User: The target is a MerR-type helix-turn-helix domain protein from Rickettsia, with this sequence: MTNNKLTNKYYSASEVIKHLNIALHQLRYLETKNPDLSNYKINNRKYYTANDIDLLQKSLNKDITSLSTARIDILLTNFHNLSLQIKNILAAFSMTRV

The binder is a 123-residue nanobody, starting as: QVQLVESGGGLVQAGGSLRLSCAASESTISNYEVGWFRQAPGPEREFVATISPSGGSTYYRNSVKGRFTISRDNAKNTVYLQMNNMKPEDTAVYYCAAVDVDDYTGNDDYDYWGQGTQVTVSS

Backbone model:
């Protein structure tokens, strides 16, 4: 029986920096701190596994210069606003209630 | 093809401020990561600051963090470096550089470079 670990998606550098909300140069810095990354390339472009992204995220979280209380508050507010938008869309879409 | 031109360099006293501009032409840089680098008299060009294509993520060399701010105005096709509380060790030729994130090879290579602008900080 084949499981999803054998078919896991590879992610581009563009997808990784969007997911981590970082700049490309910052990604290069994190890679120098994490030698256990898979270092997988297709056509000389670097790609990442889900495990690679997890390692990079953990490394980013250890860098105390990248965190701030104000930034966390902004993210929580954005998630709250998105949640309200989804709720309103579902209410409008799911049925004609009144 | 992107052409980059730096401006705003000059002479400033220690503790002073300068604002550098990196204007792009021939193509829009809104999809590029843009960075500032500097080279003092001596061996190596060093990273200063970088900004993601949307401007949502920035990253700084530790020695300039809190003093320098990188920003971008994609409508004007321009990236800025605001340099405050400048020190003599900030003296260098400053270069802007741009790279398409989708061309990342794992190396710290930028595809396009400006000609540089001299910044001199006197004590």
């Amino acid at each position: 029986m084949t499981n999803n670990k054998l078919t896991n998606k590879y992610y581009s550098a563009s997808e990784v920096i969007k997911h981590l909300n970082i700049a490309l140069h910052q990604l290069r810095y994190l890679e120098t701190k994490n030698p256990d990354l898979s270092n997988y390339k297709i056509n000389n472009r670097k790609y990442y596994t889900a495990n690679d992204i997890d390692l990079l995220q953990k490394s980013l979280n250890k860098d105390i210069t990248s965190l701030s209380t104000a930034r966390i508050d902004i993210l929580l507010t954005n998630f709250h606003n998105l949640s309200l938008q989804i709720k309103n869309i579902l209410a409008a879409f799911s049925m004609t209630r009144v | 093809q992107v052409q980059l031109v730096e401006s705003g360099g000059g002479l400033v006293q220690a503790g002073g401020s300068l604002r550098l501009s990196c204007a792009a032409s021939e193509s829009t840089i809104s999809n590029y990561e843009v960075g500032w680098f500097r080279q003092a008299p001596g061996p190596e060009r060093e990273f200063v600051a970088t900004i993601s294509p949307s401007g949502g993520s920035t990253y700084y060399r530790n020695s300039v963090k809190g003093r320098f701010t990188i920003s971008r105005d994609n409508a004007k096709n321009t990236v800025y470096l605001q340099m405050n509380n400048m020190k003599p060790e900030d003296t260098a030729v400053y270069y802007c550089a741009a790279v398409d994130v989708d061309d990342y090879t794992g190396n710290d290579d930028y595809d396009y470079w400006g000609q540089g602008t001299q910044v001199t900080v006197s004590s």

Which site are we looking at?

Reply: The target's helical residues A13, S14, I17, L24 to R28 and E31, together with its loop residues N21 to A23, K41, N44 to K46 and Y48. Numbering runs sequentially along each chain, with no antibody scheme. All structures and binding changes here are computed predictions, not lab measurements.

User: Step 1 changes CDR2 and CDR3. The starting design has no reliable pose, so the old residues have no assignable contacts. Briefly: S57M+T105S+G106E and predicted binding?

Reply: Impairs it. The variant has no reliable pose either, so contacts offer no explanation.

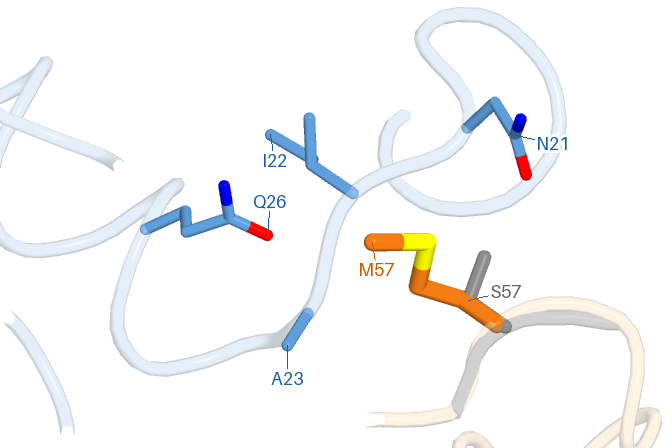
S57M near target N21, I22, A23 and Q26, with the old side chain gray, the new one orange and target residues blue. These views use one predicted model apiece and draw its polar contacts as dashes; some don't hold up in repeat predictions, and the text doesn't count them.

User: Step 2 changes CDR3 residues that likewise have no known partners. If Y104N+G106I+D108L were made, would predicted binding suffer?

Reply: Yes, it would. The binder's placement remains uncertain, and the loss cannot be pinned on any one substitution.

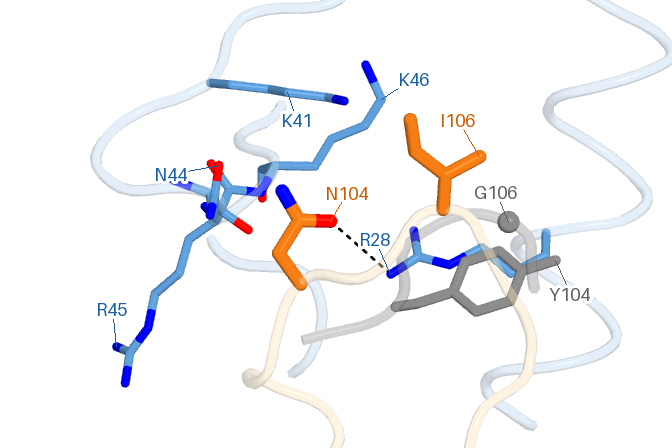
Y104N and G106I with target R28, K41, N44, R45 and K46.

User: In step 3, suppose the starting design acquires Y104Q alone. Which direction would predicted binding move?

Reply: Downward, most likely. There is still no interface to inspect, but this isolates binder Y104 and suggests that its aromatic side chain offers something glutamine lacks.

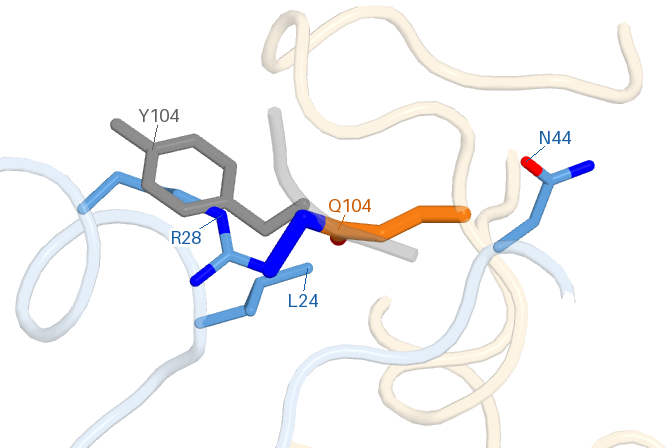
Y104Q beside target L24, R28 and N44.

User: Step 4 is E33D+D103Y+Y110D, in CDR1 and CDR3, again without known contacts. Is the prediction beneficial, detrimental or neutral?

Reply: Roughly neutral. No dependable pose emerges, and the substitutions could be individually harmless or offset one another. The starting design stays.

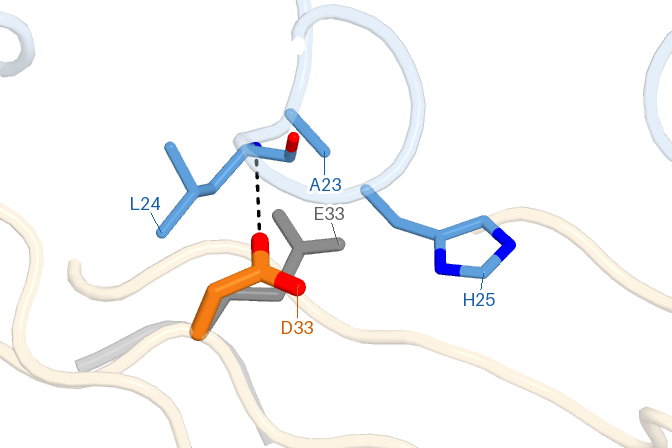
E33D beside target A23, L24 and H25.

User: Step 5 changes an unplaced residue in each CDR. What does E33W+Y59W+Y104M do to predicted binding?

Reply: It impairs it, and the pose is still unresolved. Losing binder Y104 may contribute, as in step 3, but so may either bulky tryptophan.

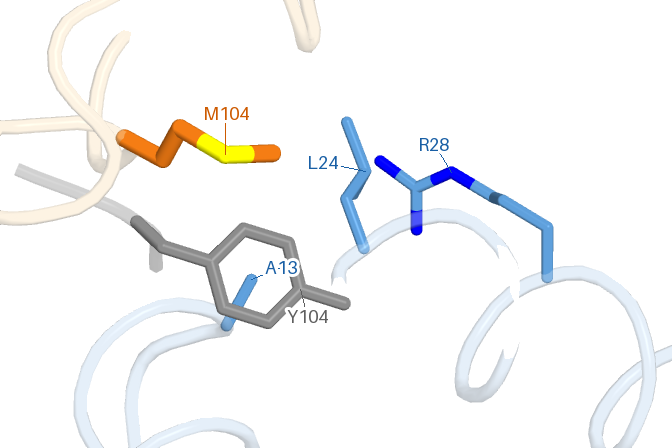
Y104M with target A13, L24 and R28.

User: Step 6 is Y59R+G106P, in CDR2 and CDR3, still with no contacts to go on. Would predicted binding suffer?

Reply: Yes. One substitution trades an aromatic ring for a charge and the other restricts a flexible backbone, but without a trustworthy pose the cause stays open.

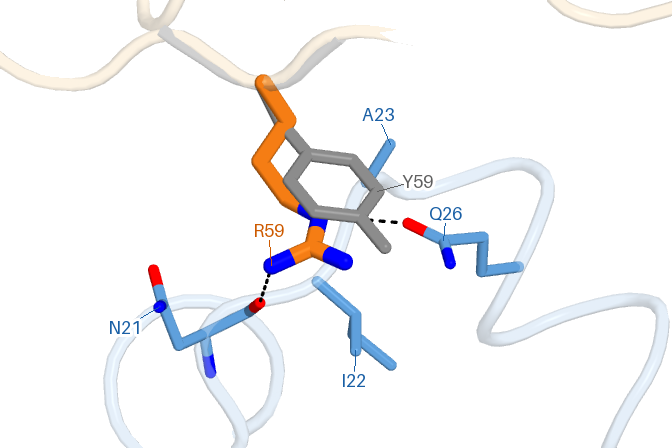
Y59R near target N21, I22, A23 and Q26.

User: Step 7 puts V99M+Y104R+Y110H into CDR3, where the old partners remain unknown. Which way would predicted binding go?

Reply: Down, with no settled pose to explain why. Every replacement of binder Y104 so far has come with a loss, and the starting design remains the best design so far.

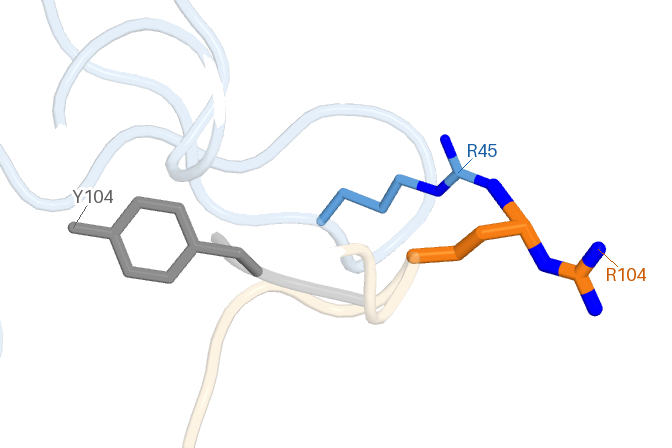
Y104R beside target R45.

User: Step 8 is T50P+T105N+D108V, in CDR2 and CDR3, again replacing residues with no assigned contacts. Which label fits the prediction: beneficial, detrimental or neutral?

Reply: Beneficial, by a large margin, and this becomes the best design so far. A well-defined pose appears. Binder P50 rests against target A23 and H25, and binder V108 against target L24 and H25. Binder N105 lies against target N44 and forms a backbone hydrogen bond with target K41.

Proline and valine plausibly supply compact nonpolar surfaces for the target's A23 to H25 stretch, though this step cannot divide the credit. A greasy residue at binder position 108 is no guarantee, since the combination containing D108L fared worse.

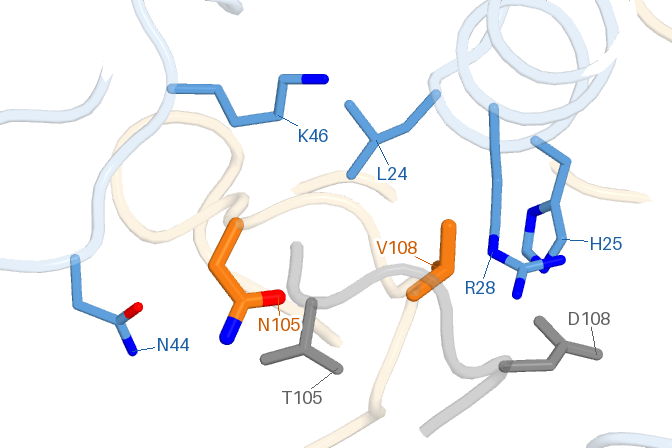
D108V and T105N with target L24, H25, R28, N44 and K46.

User: Step 9 alters binder N105, which contacts target K41 and N44, and V108, which contacts target L24 and H25. Briefly: N105D+V108D and predicted binding?

Reply: Impairs it severely, and the pose is no longer reliable. Aspartates might seem suited to a site rich in lysine and arginine, but the one at position 108 replaces a nonpolar contact with a charge, which is probably costly. N105D's share is unknown.

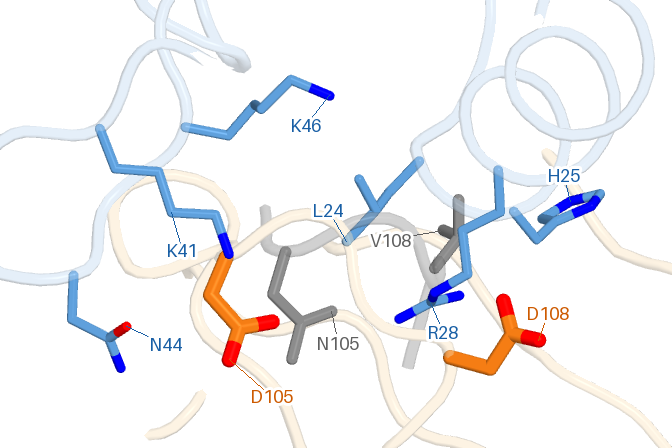
N105D and V108D with target L24, H25, R28, K41, N44 and K46.

User: For step 10, binder N107 hydrogen-bonds to target R28, and V108 sits against target L24 and H25. If N107D+V108D were made, would predicted binding suffer?

Reply: Yes, greatly, and the pose shifts. Binder D107 gains a salt bridge to target K41 and a backbone hydrogen bond with target R28, while D108 only grazes R28. Binder E33 gives up contacts with target A23, L24 and H25, instead leaning on H25 and pairing with R28, and binder S57 hydrogen-bonds to H25. The new charge pairs apparently cannot make up for the lost fit.

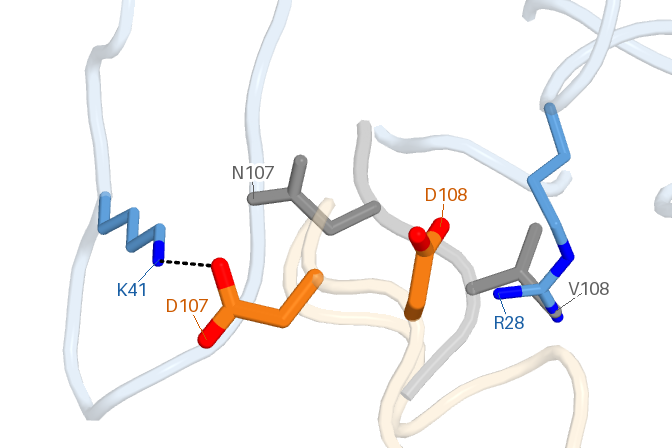
V108D and N107D with target R28 and K41.

User: In step 11, suppose the best design so far acquires P50Q, replacing the proline against target A23 and H25. Which direction would predicted binding move?

Reply: Sharply downward. Binder Q50 touches and hydrogen-bonds to target H25 but no longer meets A23. Binder E33 also loses its contact with target A23, and framework residue F47 loses target H25. The likely reading is that compact proline lets its neighbors close in, whereas a longer polar side chain disrupts them.

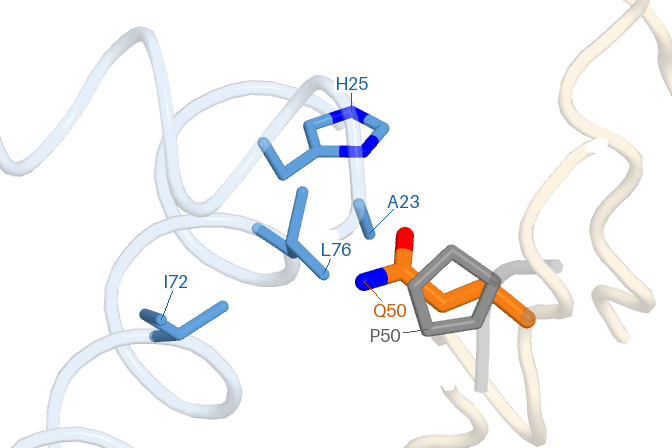
P50Q with target A23, H25, I72 and L76.

User: Step 12 is E33D+N107T. Binder E33 lies against target A23 and L24 and hydrogen-bonds to the backbone of L24 and H25, as well as to H25's side chain. Binder N107 hydrogen-bonds to target R28. Beneficial, detrimental or neutral?

Reply: Detrimental, in the prediction. The pose shifts, binder D33 keeps only its contact and backbone hydrogen bond with target L24, and T107 merely brushes target R28. Binder F37 also leaves target H80. Aspartate may be too short to span the same backbone groups, though N107T could share the blame. E33D was part of a neutral result in step 4, but there was no defined interface to lose then.

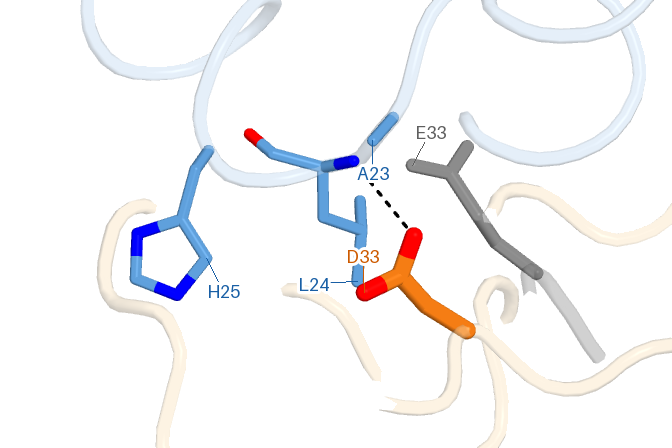
E33D against target A23, L24 and H25.

User: Step 13 changes only the valine against target L24 and H25. What does V108D do to predicted binding?

Reply: It impairs it badly. Binder D108 leaves both residues and hardly reaches target R28. The damage spreads: binder E33 loses a hydrogen bond to target H25, binder P53 loses target I17, and binder Y59 loses target Q26. This isolates the valine as important to the gain in step 8, probably because its nonpolar contact helps seat the whole binder.

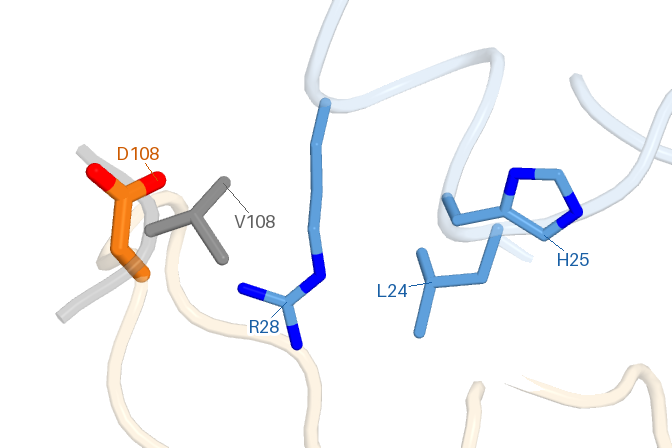
V108D with target L24, H25 and R28.

User: In step 14, binder D103 in CDR3 starts with a salt bridge to target R45. If D103P were made, would predicted binding suffer?

Reply: Yes, heavily, and the binder can no longer be placed with confidence. Proline removes the charge, but it also removes a backbone NH and constrains the loop right beside binder Y104. Any of these could matter.

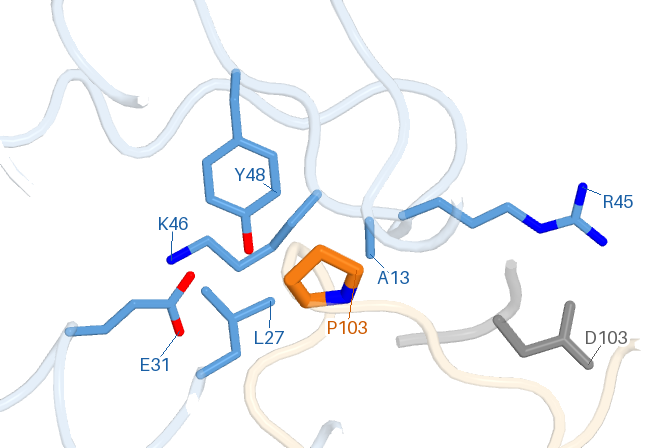
D103P with target A13, L27, E31, R45, K46 and Y48.

User: Step 15 is T58N+D103H. Binder T58 in CDR2 has no consistent target contact, and D103 has that salt bridge to target R45. Where would predicted binding head?

Reply: Upward, and both substitutions carry forward. Binder H103 hydrogen-bonds to target R45, while N58 only skims target N21 and Q26. The gain comes despite binder E33 losing a hydrogen bond to target H25, and binder F37 and P53 losing target H80 and I17, respectively.

The contacts do not clearly explain it, and neither substitution is isolated. Still, the salt bridge looks dispensable, which suggests that proline's problem was loop shape or its inability to hydrogen-bond to R45.

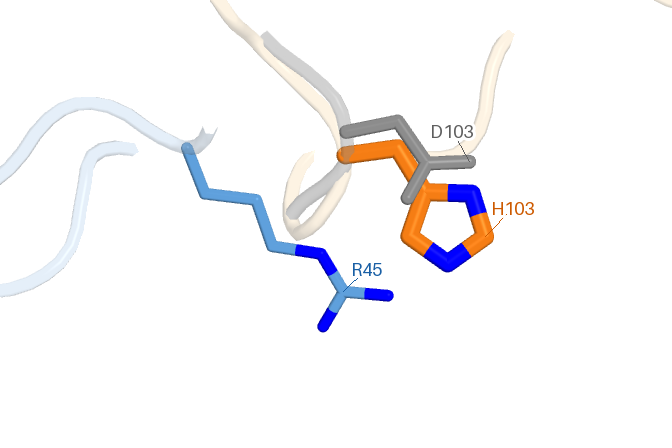
D103H beside target R45.

User: Step 16 is D102R, replacing a CDR3 aspartate that hydrogen-bonds to target S14. Is the prediction beneficial, detrimental or neutral?

Reply: Beneficial, so D102R joins the best design so far. Binder R102 makes only glancing contact with target S14 and R45, and binder Y104 stops lying against target R28. These contacts do not account for the improvement, though the hydrogen bond to S14 is evidently not required.

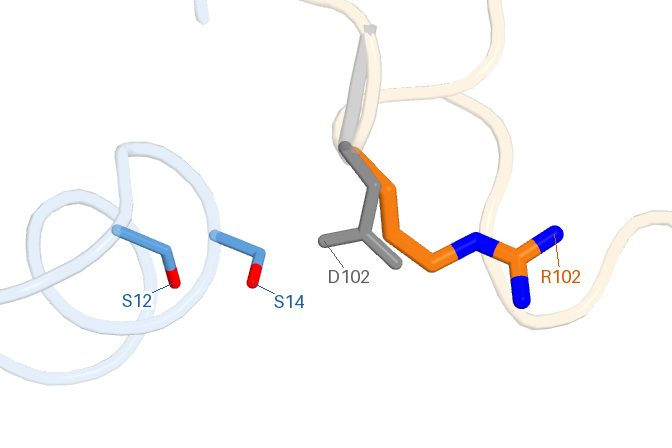
D102R near target S12 and S14.

User: At step 17, binder S52 in CDR2 lightly touches target I22 and A23, and N107 now only grazes target R28. Briefly: S52Y+N107Y and predicted binding?

Reply: Impairs it greatly, leaving no dependable pose. Light contact need not mean spare room: either tyrosine may crowd the interface, though their effects are not separated.

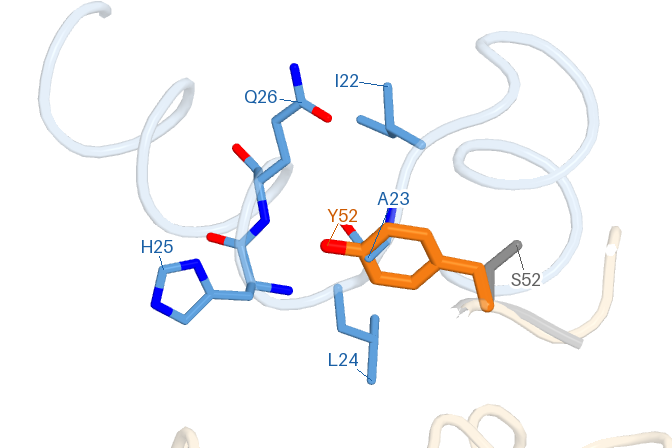
S52Y with target I22, A23, L24, H25 and Q26.

User: Step 18 is S52G+V108D. Binder S52 skims target I22 and A23, and V108 now rests against target L24. Would predicted binding suffer?

Reply: Yes, by a lot. Binder G52 keeps the same light contacts, while D108 leaves target L24 to lie against target R28 and form a salt bridge with it. Binder P53 regains target I17, and binder G56 gains a backbone hydrogen bond with target N21. Given step 13, losing the valine is the likelier cause, and even a salt bridge does not rescue the design.

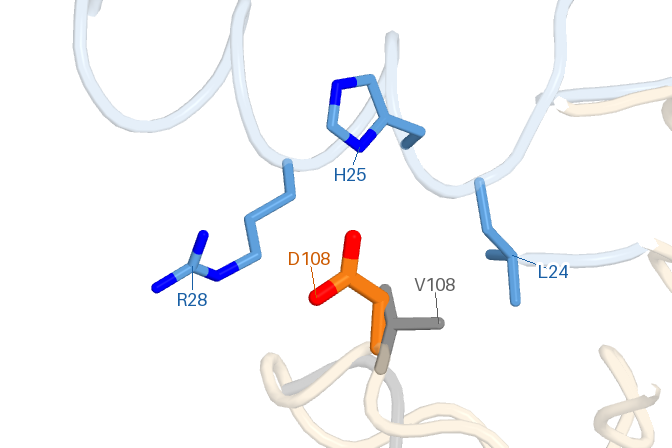
V108D beside target L24, H25 and R28.

User: Which design is best overall?

Reply: The one from step 16, carrying T50P+T58N+D102R+D103H+T105N+D108V. It has a confidently modelled interface and far better predicted binding than the start.

Its sequence is: QVQLVESGGGLVQAGGSLRLSCAASESTISNYEVGWFRQAPGPEREFVAPISPSGGSNYYRNSVKGRFTISRDNAKNTVYLQMNNMKPEDTAVYYCAAVDVRHYNGNVDYDYWGQGTQVTVSS

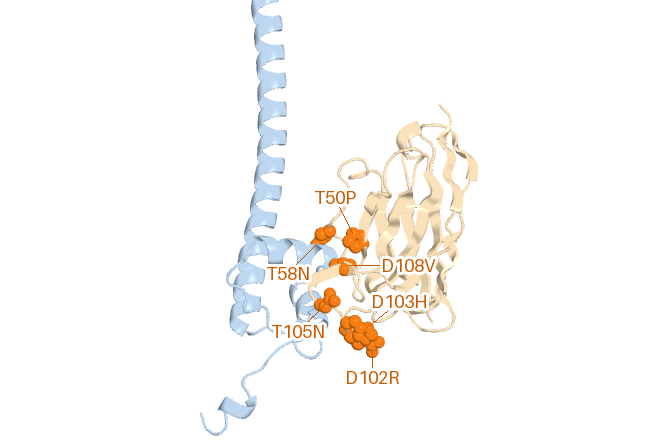
The whole final complex, with the target pale blue, the binder pale orange and side chains that differ from the start as orange spheres.

User: What does this target want from a binder?

Reply: The predictions favor a close, largely nonpolar fit around target A23, L24 and H25. The clearest preferences are for compact proline at binder position 50 and valine at 108. Binder F47 and Y59 add aromatic contacts with target H25, while E33 has the reach to hydrogen-bond to the backbone of target L24 and H25.

CDR3 covers the rest. Nonpolar V101 meets target S14, I17 and L24. Aromatic Y104 lies against target A13, L24, L27, E31 and K46, hydrogen-bonding to E31 and pairing backbones with K46. Binder N105 and G106 make backbone hydrogen bonds with target K41 and R28, respectively. A polar histidine fits at binder position 103, facing target R45, and arginine is favored over aspartate at 102 for unclear reasons.

The predictions disfavor aspartate at binder position 108, glutamine at 50, proline at 103, replacing Y104, and tyrosines at 52 and 107 together. Although the site is rich in positive charge, they favor keeping the nonpolar fit over trading it for salt bridges.